# Designing a nanobody against a phage integrase

The target is a phage integrase from Hyphomicrobiales: MENRHPMRSDDFSRYVVKHPASGIYRYYRRVPTVVAHLDKRAHVKKSLKTKDLKTALERAEQVHEAAENFWRALLAGNNNEHAFARY

The starting nanobody, numbered sequentially along its chain: QVQLQESGGGLVQAGGSLRLSCAASGNISSIAIMGWYRQAPGKERELVASITSGGLTNYADSVKGRFTISRDNAKNTVYLQMNSLKPEDTAVYYCAALRYSNLFSDDSPNDLYDYWGQGTQVTVSS

This is the structural model for those sequences.
Amino acid sequence: MENRHPMRSDDFSRYVVKHPASGIYRYYRRVPTVVAHLDKRAHVKKSLKTKDLKTALERAEQVHEAAENFWRALLAGNNNEHAFARY
Amino acid sequence: QVQLQESGGGLVQAGGSLRLSCAASGNISSIAIMGWYRQAPGKERELVASITSGGLTNYADSVKGRFTISRDNAKNTVYLQMNSLKPEDTAVYYCAALRYSNLFSDDSPNDLYDYWGQGTQVTVSS
Repeated sequence: MENRHPMRSDDFSRYVVKHPASGIYRYYRRVPTVVAHLDKRAHVKKSLKTKDLKTALERAEQVHEAAENFWRALLAGNNNEHAFARY
Repeated sequence: QVQLQESGGGLVQAGGSLRLSCAASGNISSIAIMGWYRQAPGKERELVASITSGGLTNYADSVKGRFTISRDNAKNTVYLQMNSLKPEDTAVYYCAALRYSNLFSDDSPNDLYDYWGQGTQVTVSS
């Protein structure tokens, strides 16, 4: 299986964990310290609804991009109004 | 608060093409990811393709190279271009959306997406 994880900028694969009981992968990470004053959750998690690692990583990449956009918008003073924003 | 309306389904001969559309309305700024799922009779609903607000796409292996998901931000619409259709692609296709507020839901067995359209039938005859 070809490994396409980002190596230098943001390795989202480290946030992909297998649930030990079910074998289902999830995206699981600590809320970044830089945004913790705006997002009070200690950790965030989202089921990726798959037992297949390749599929999990593909889905996690999308969840990760969405998470980063969300936190970036919070730091800029927005409240996630950038989804489907004009272009 | 978000409404999804699919269109573009129908009957097509194997090898043919269809383009599905999903128009989003309501609180569309809250949507983080949109996608297409399909469900054939007697089978579980499965992810076909999804796209983030930033344009990052993902595809099921069974459709890679044949289907293309895209978005038109001006129309708040997501498209699924389906080429080289096979009888195995026969299913009801559902548009789905995940809001930012539910991006980090609990580790529950709920579906990945929290908004769903009504579905559009795609039938591929052999």

All structures and outcomes here are computed predictions, and none has been measured.

## 1. Position 105

What does replacing S with N at position 105, in the binder's CDR3, do? It is predicted to strengthen binding, and the variant becomes the parent sequence for further replacements. S105 forms a backbone-to-backbone hydrogen bond with target K45, whereas N105 only grazes K45 and K46, so the contacts do not explain the gain.

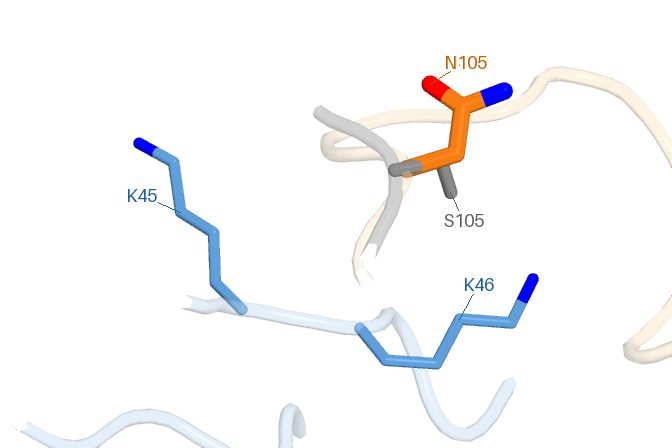
S to N at position 105, with the old side chain gray, the new one orange, and target K45 and K46 blue. Only one of the repeated predictions is pictured each time, with dashes for its possible hydrogen bonds; the text goes by what most predictions agree on, which may be fewer bonds.

## 2. Position 100

How does Y to E at position 100, also in CDR3, fare? Predicted binding weakens. The ring rests against target A66 and F70, while glutamate reaches only F70, which may cost nonpolar contact in this parent sequence.

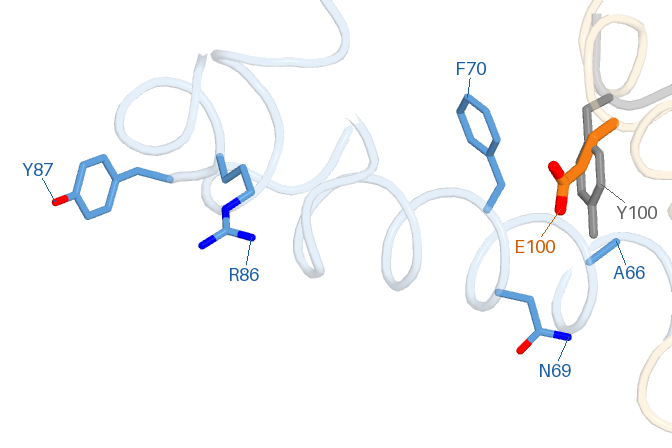
Y to E at position 100, near target A66 and F70.

## 3. Positions 56, 104 and 105

What about L to A at position 56, F to L at position 104 and N to D at position 105? Together they are predicted to weaken binding greatly, leaving no reliable pose. In the parent sequence, CDR2's L56 lies against target E61, Q62 and E65, and binder F104 meets target V44, A67 and W71. Smaller side chains may fill these sites poorly, but no replacement is isolated.

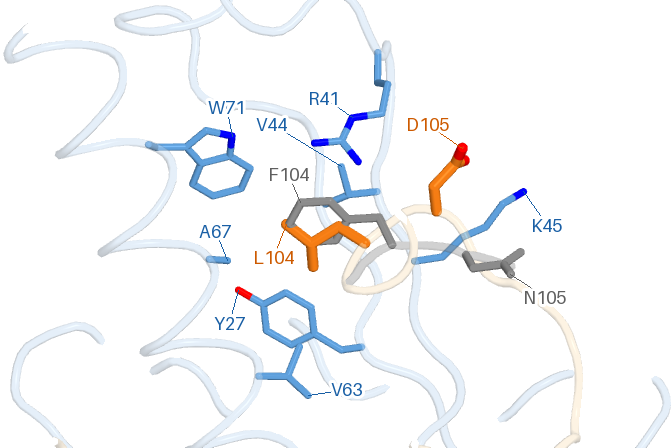
F to L at position 104 and N to D at position 105, near target V44, K45, A67 and W71.

## 4. Positions 107 and 112

What follows from D to G at position 107 and L to Y at position 112? This CDR3 pair is predicted to strengthen binding and is carried forward. Position 107 has no lasting contact either way. L112 offers a backbone hydrogen bond to target K46, whereas Y112 nestles against target K46, L48, K49 and R59. A broad ring plausibly suits leucine and the long carbon stems of lysine and arginine. Elsewhere, binder I33 gains contact with target V63, while a framework salt bridge and some like-charge pairings disappear.

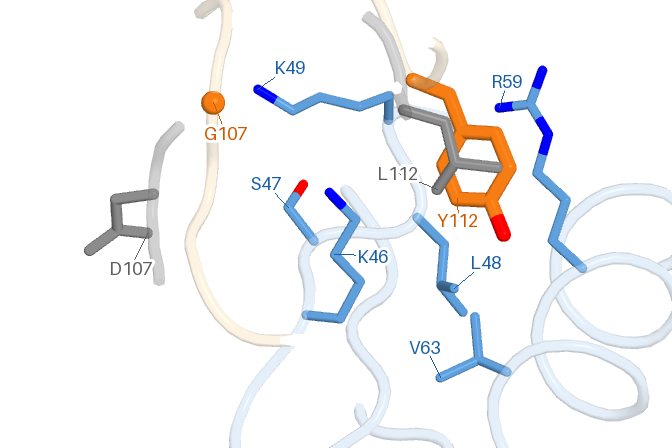
L to Y at position 112 and D to G at position 107, near target K46, L48, K49 and R59.

## 5. Positions 104, 106 and 112

What happens with F to L at position 104, D to S at position 106 and Y to A at position 112? Modelled binding weakens sharply, and the binder cannot be placed with confidence. The variant removes both rings along with D106, which hydrogen-bonds to the backbone of target S47. Any of these losses could contribute.

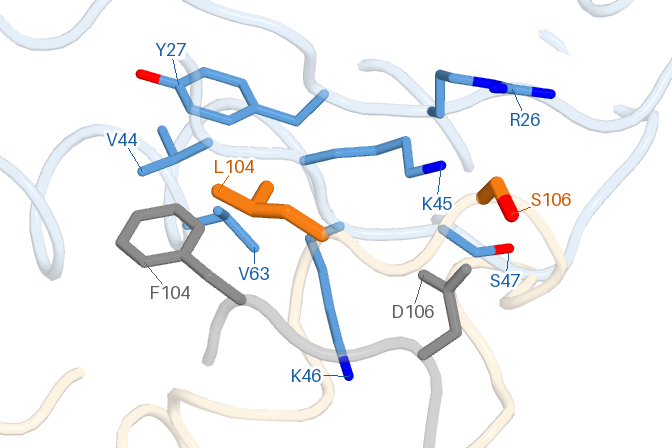
F to L at position 104 and D to S at position 106, overlaid on the parent's pose near target V44 and S47.

## 6. Positions 30, 53 and 100

How do S to R at position 30, S to M at position 53 and Y to E at position 100 combine? They are predicted to strengthen binding, and all enter the parent sequence. Binder S30 skims target A85, but neither R30 in CDR1 nor M53 in CDR2 holds a stable contact. E100 again keeps target F70 and gives up A66, and binder L103 loses target V63. These contacts leave the improvement unexplained.

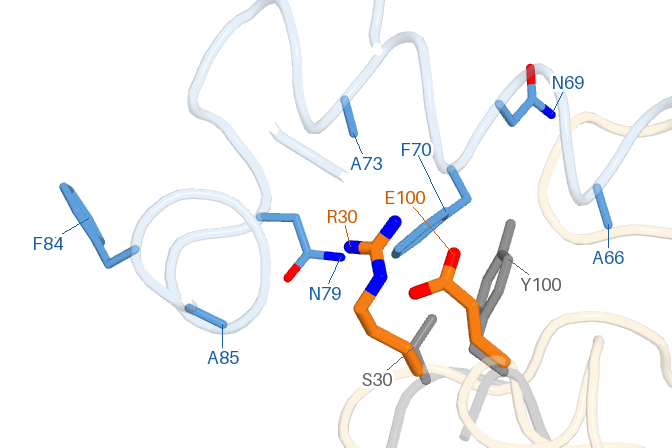
Y to E at position 100 and S to R at position 30, near target A66, F70 and A85.

## 7. Positions 59, 106 and 112

What comes of Y to Q at position 59, D to L at position 106 and Y to D at position 112? Binding is expected to weaken greatly, and no dependable pose emerges. Binder Y59 has no regular partner on the target. Likelier causes are the missing ring at 112 and leucine's inability to make a side-chain hydrogen bond to target S47.

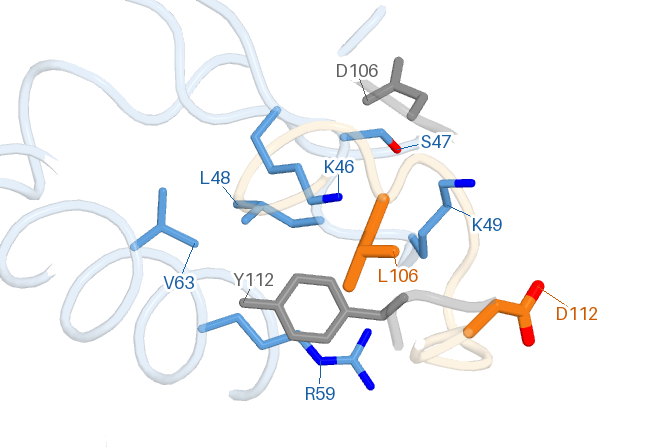
Y to D at position 112 and D to L at position 106, overlaid on the parent's pose near target S47, K49 and R59.

## 8. Positions 30 and 100

What if R returns to S at position 30, and E to Y at position 100? The pair is predicted to weaken binding markedly. Position 30 stays free of steady contacts, while Y100 regains target A66 and binder L103 regains target V63. However, binder N105 and D106 lose backbone hydrogen bonds to target K46 and K49, and binder Y112 loses V63, suggesting a less well seated CDR3.

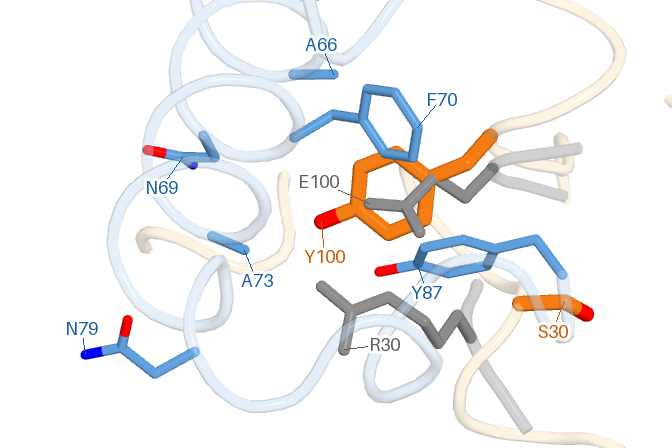
E to Y at position 100 and R to S at position 30, near target A66 and F70.

## 9. Positions 103 and 112

Where do L to K at position 103 and Y to G at position 112 lead? They greatly weaken predicted binding, and the pose changes. Binder L103 touches target A66, whereas K103 forms a salt bridge with target E65 and meets E68. G112 holds none of tyrosine's contacts, and the new charge pair apparently cannot compensate.

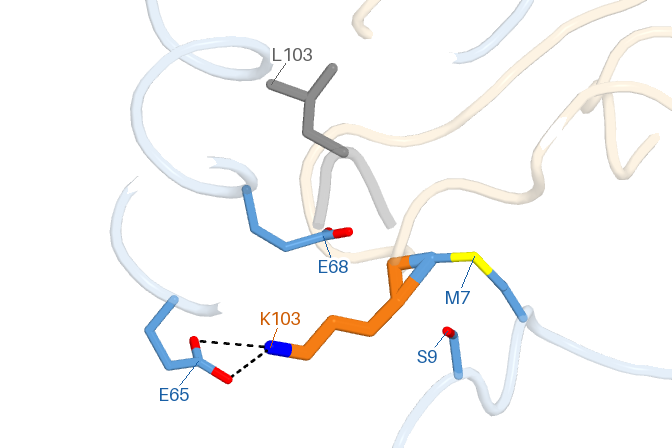
L to K at position 103, with the parent overlaid on the new pose near target E65 and E68.

## 10. Positions 106 and 112

How about D to Y at position 106 with Y to A at position 112? This variant is predicted to weaken binding severely and has no trustworthy pose. Tyrosine may be too bulky for aspartate's place beside target S47, and alanine too short to reach target L48 and R59, though the effects cannot be separated.

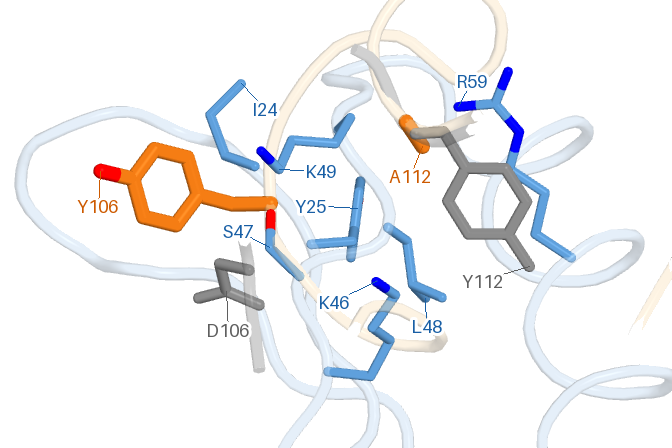
D to Y at position 106 and Y to A at position 112, overlaid on the parent's pose near target S47, L48 and R59.

## 11. Position 112

What does Y to L at position 112 do alone? It is predicted to weaken binding. Leucine still touches target L48, K49 and R59, but loses V63 and trades packing against K46 for a backbone hydrogen bond. Binder F104 also loses target W71. This isolates a benefit of tyrosine, probably its wider coverage of the site.

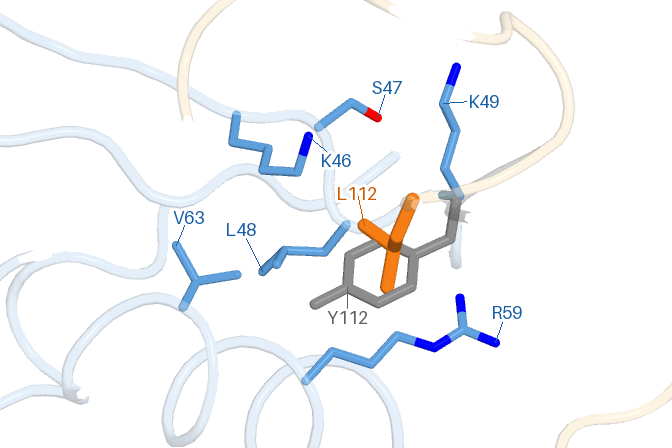
Y to L at position 112, near target K46, L48, K49, R59 and V63.

## 12. Position 100

And E to Y at position 100 by itself? Computed binding weakens greatly. The pose shifts, and Y100 touches target A66 instead of F70. Binder D106 loses its backbone hydrogen bond to target K49, and binder Y112 loses target V63. The preference is opposite to that in variant 2, so the better residue here appears to depend on the surrounding sequence.

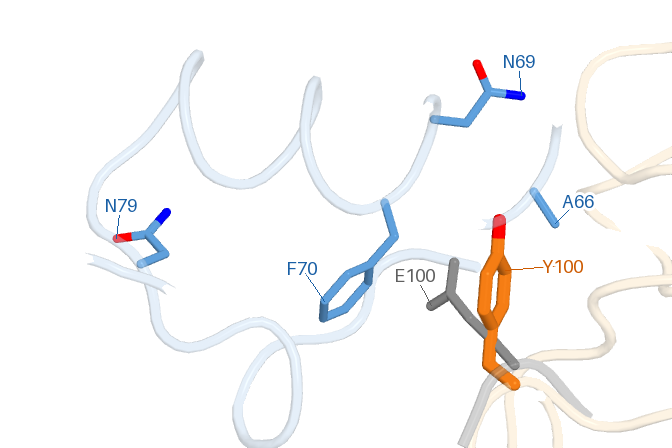
E to Y at position 100, near target A66, N69 and F70.

## 13. Positions 104 and 108

What is the effect of F to Q at position 104 and S to T at position 108? They are predicted to weaken binding sharply, with no clear placement for the binder. Polar glutamine seems a poor match for target V44, A67 and W71. Branched threonine could also disturb the backbone hydrogen bond between binder S108 and target K49.

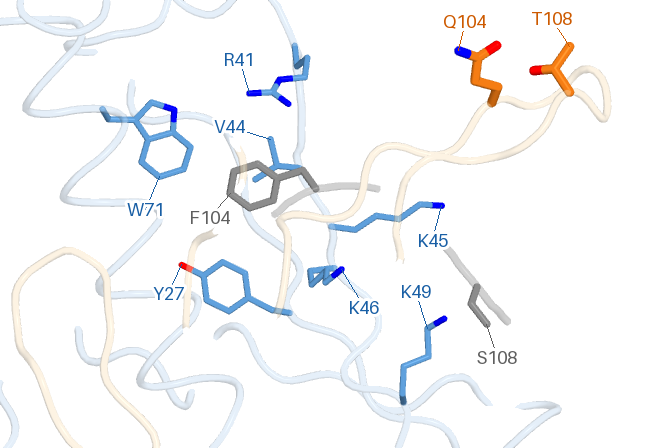
F to Q at position 104 and S to T at position 108, overlaid on the parent's pose near target V44, K49 and W71.

## 14. Positions 59 and 111

How does the binder respond to Y to N at position 59 and D to K at position 111? Predicted binding becomes far weaker, in a different pose. Neither new residue has a steady contact, and of the old pair only D111 brushes target K49. Repulsion between lysines or altered loop shape is possible, but these sparse contacts settle little.

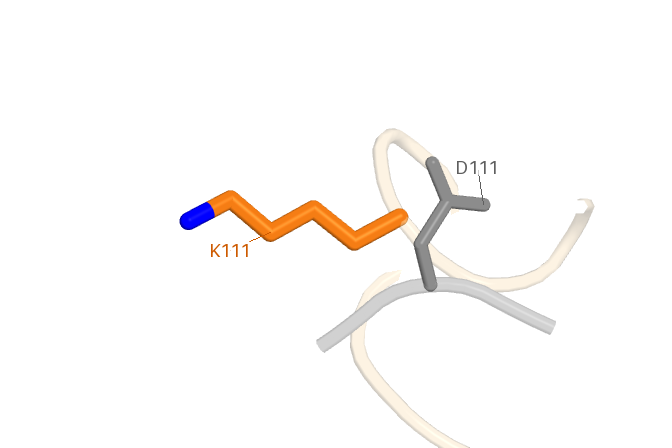
D to K at position 111, with the parent overlaid on the new pose and no target residue close enough to draw.

## 15. Positions 30 and 58

What do R to K at position 30 and N to G at position 58 bring? They are expected to weaken binding greatly, and the pose becomes uncertain. Binder R30 has no persistent contact, while N58 leans on target E58. Glycine removes that side chain and may loosen CDR2, although its effect is not isolated.

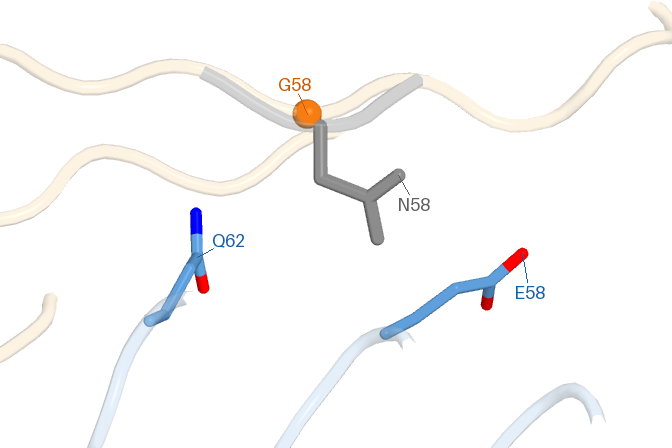
N to G at position 58, overlaid on the parent's pose near target E58 and Q62.

## 16. Position 100

How does E to L at position 100 compare? It is predicted to weaken binding. Leucine meets target F84 instead of F70, and target V63 touches binder L103 instead of Y112. As with tyrosine in this parent sequence, the cost may lie in how the rest of CDR3 settles.

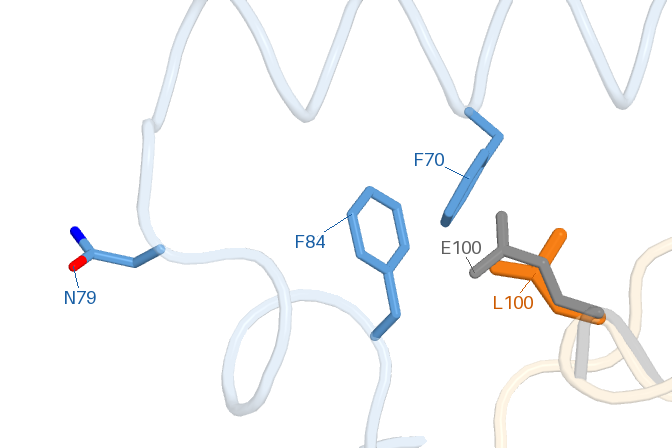
E to L at position 100, near target F70, N79 and F84.

## 17. Position 112

What does Y to D at position 112 do on its own? Modelled binding weakens. Aspartate forms a salt bridge with target K46, but the ring's packing is gone and the pose shifts. Binder L98 and N102 lose target K46, and binder F104 loses target W71. Covering this basic patch seems to matter more than matching its charge.

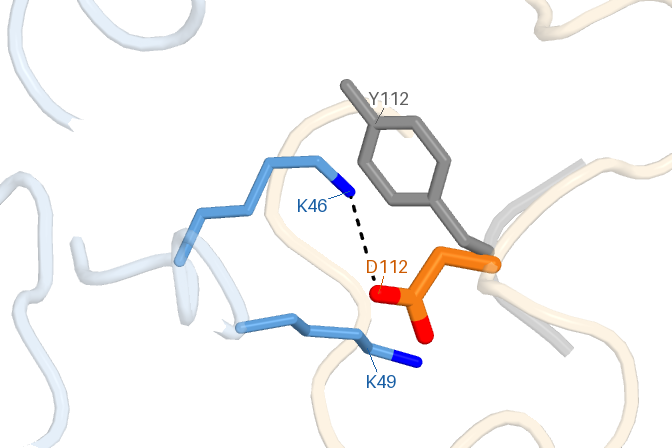
Y to D at position 112, with the parent overlaid on the new pose near target K46 and K49.

## What this target wants from a binder

The best design overall is variant 6: QVQLQESGGGLVQAGGSLRLSCAASGNISRIAIMGWYRQAPGKERELVASITMGGLTNYADSVKGRFTISRDNAKNTVYLQMNSLKPEDTAVYYCAALRESNLFNDGSPNDYYDYWGQGTQVTVSS

It carries R30, M53, E100, N105, G107 and Y112. Together these replacements are predicted to strengthen binding greatly over the start, with a confidently modelled interface.

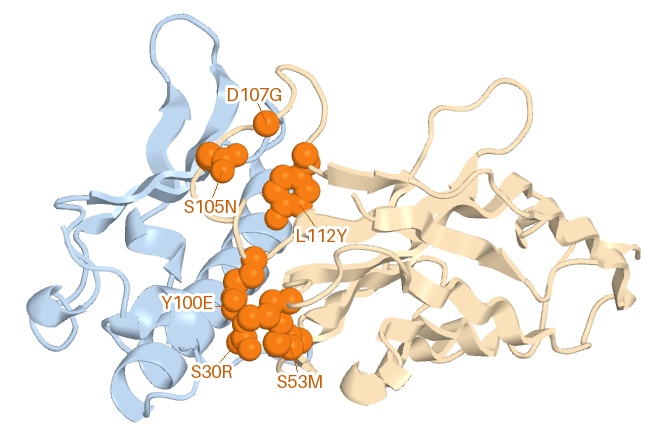
The whole final complex, with the target pale blue, the binder pale orange and side chains that differ from the start as orange spheres.

The predictions favor an interface carried largely by CDR3. The clearest preference is tyrosine at position 112, spread across target K46, L48, K49, R59 and V63. Glutamate at position 100, against target F70, beats tyrosine and leucine in the final sequence, though it loses to tyrosine in an earlier one.

Evidence from combined replacements also favors keeping an aromatic F104 against target V44, A67 and W71, a nonpolar L103 against target A66, and a short hydrogen-bonding D106 beside target S47. Backbone hydrogen bonds tie this loop to target K46 and K49. In CDR2, binder S50, T52, L56 and N58 cover the target helix from E58 to E65, although 50 and 52 are never varied.

The predictions argue against small or acidic residues at position 112 and, less directly, against removing the ring at 104, replacing D106 or shortening positions 56 and 58. They also favor judging each replacement in its full sequence, since a new salt bridge or an extra nonpolar contact can come with weaker predicted binding.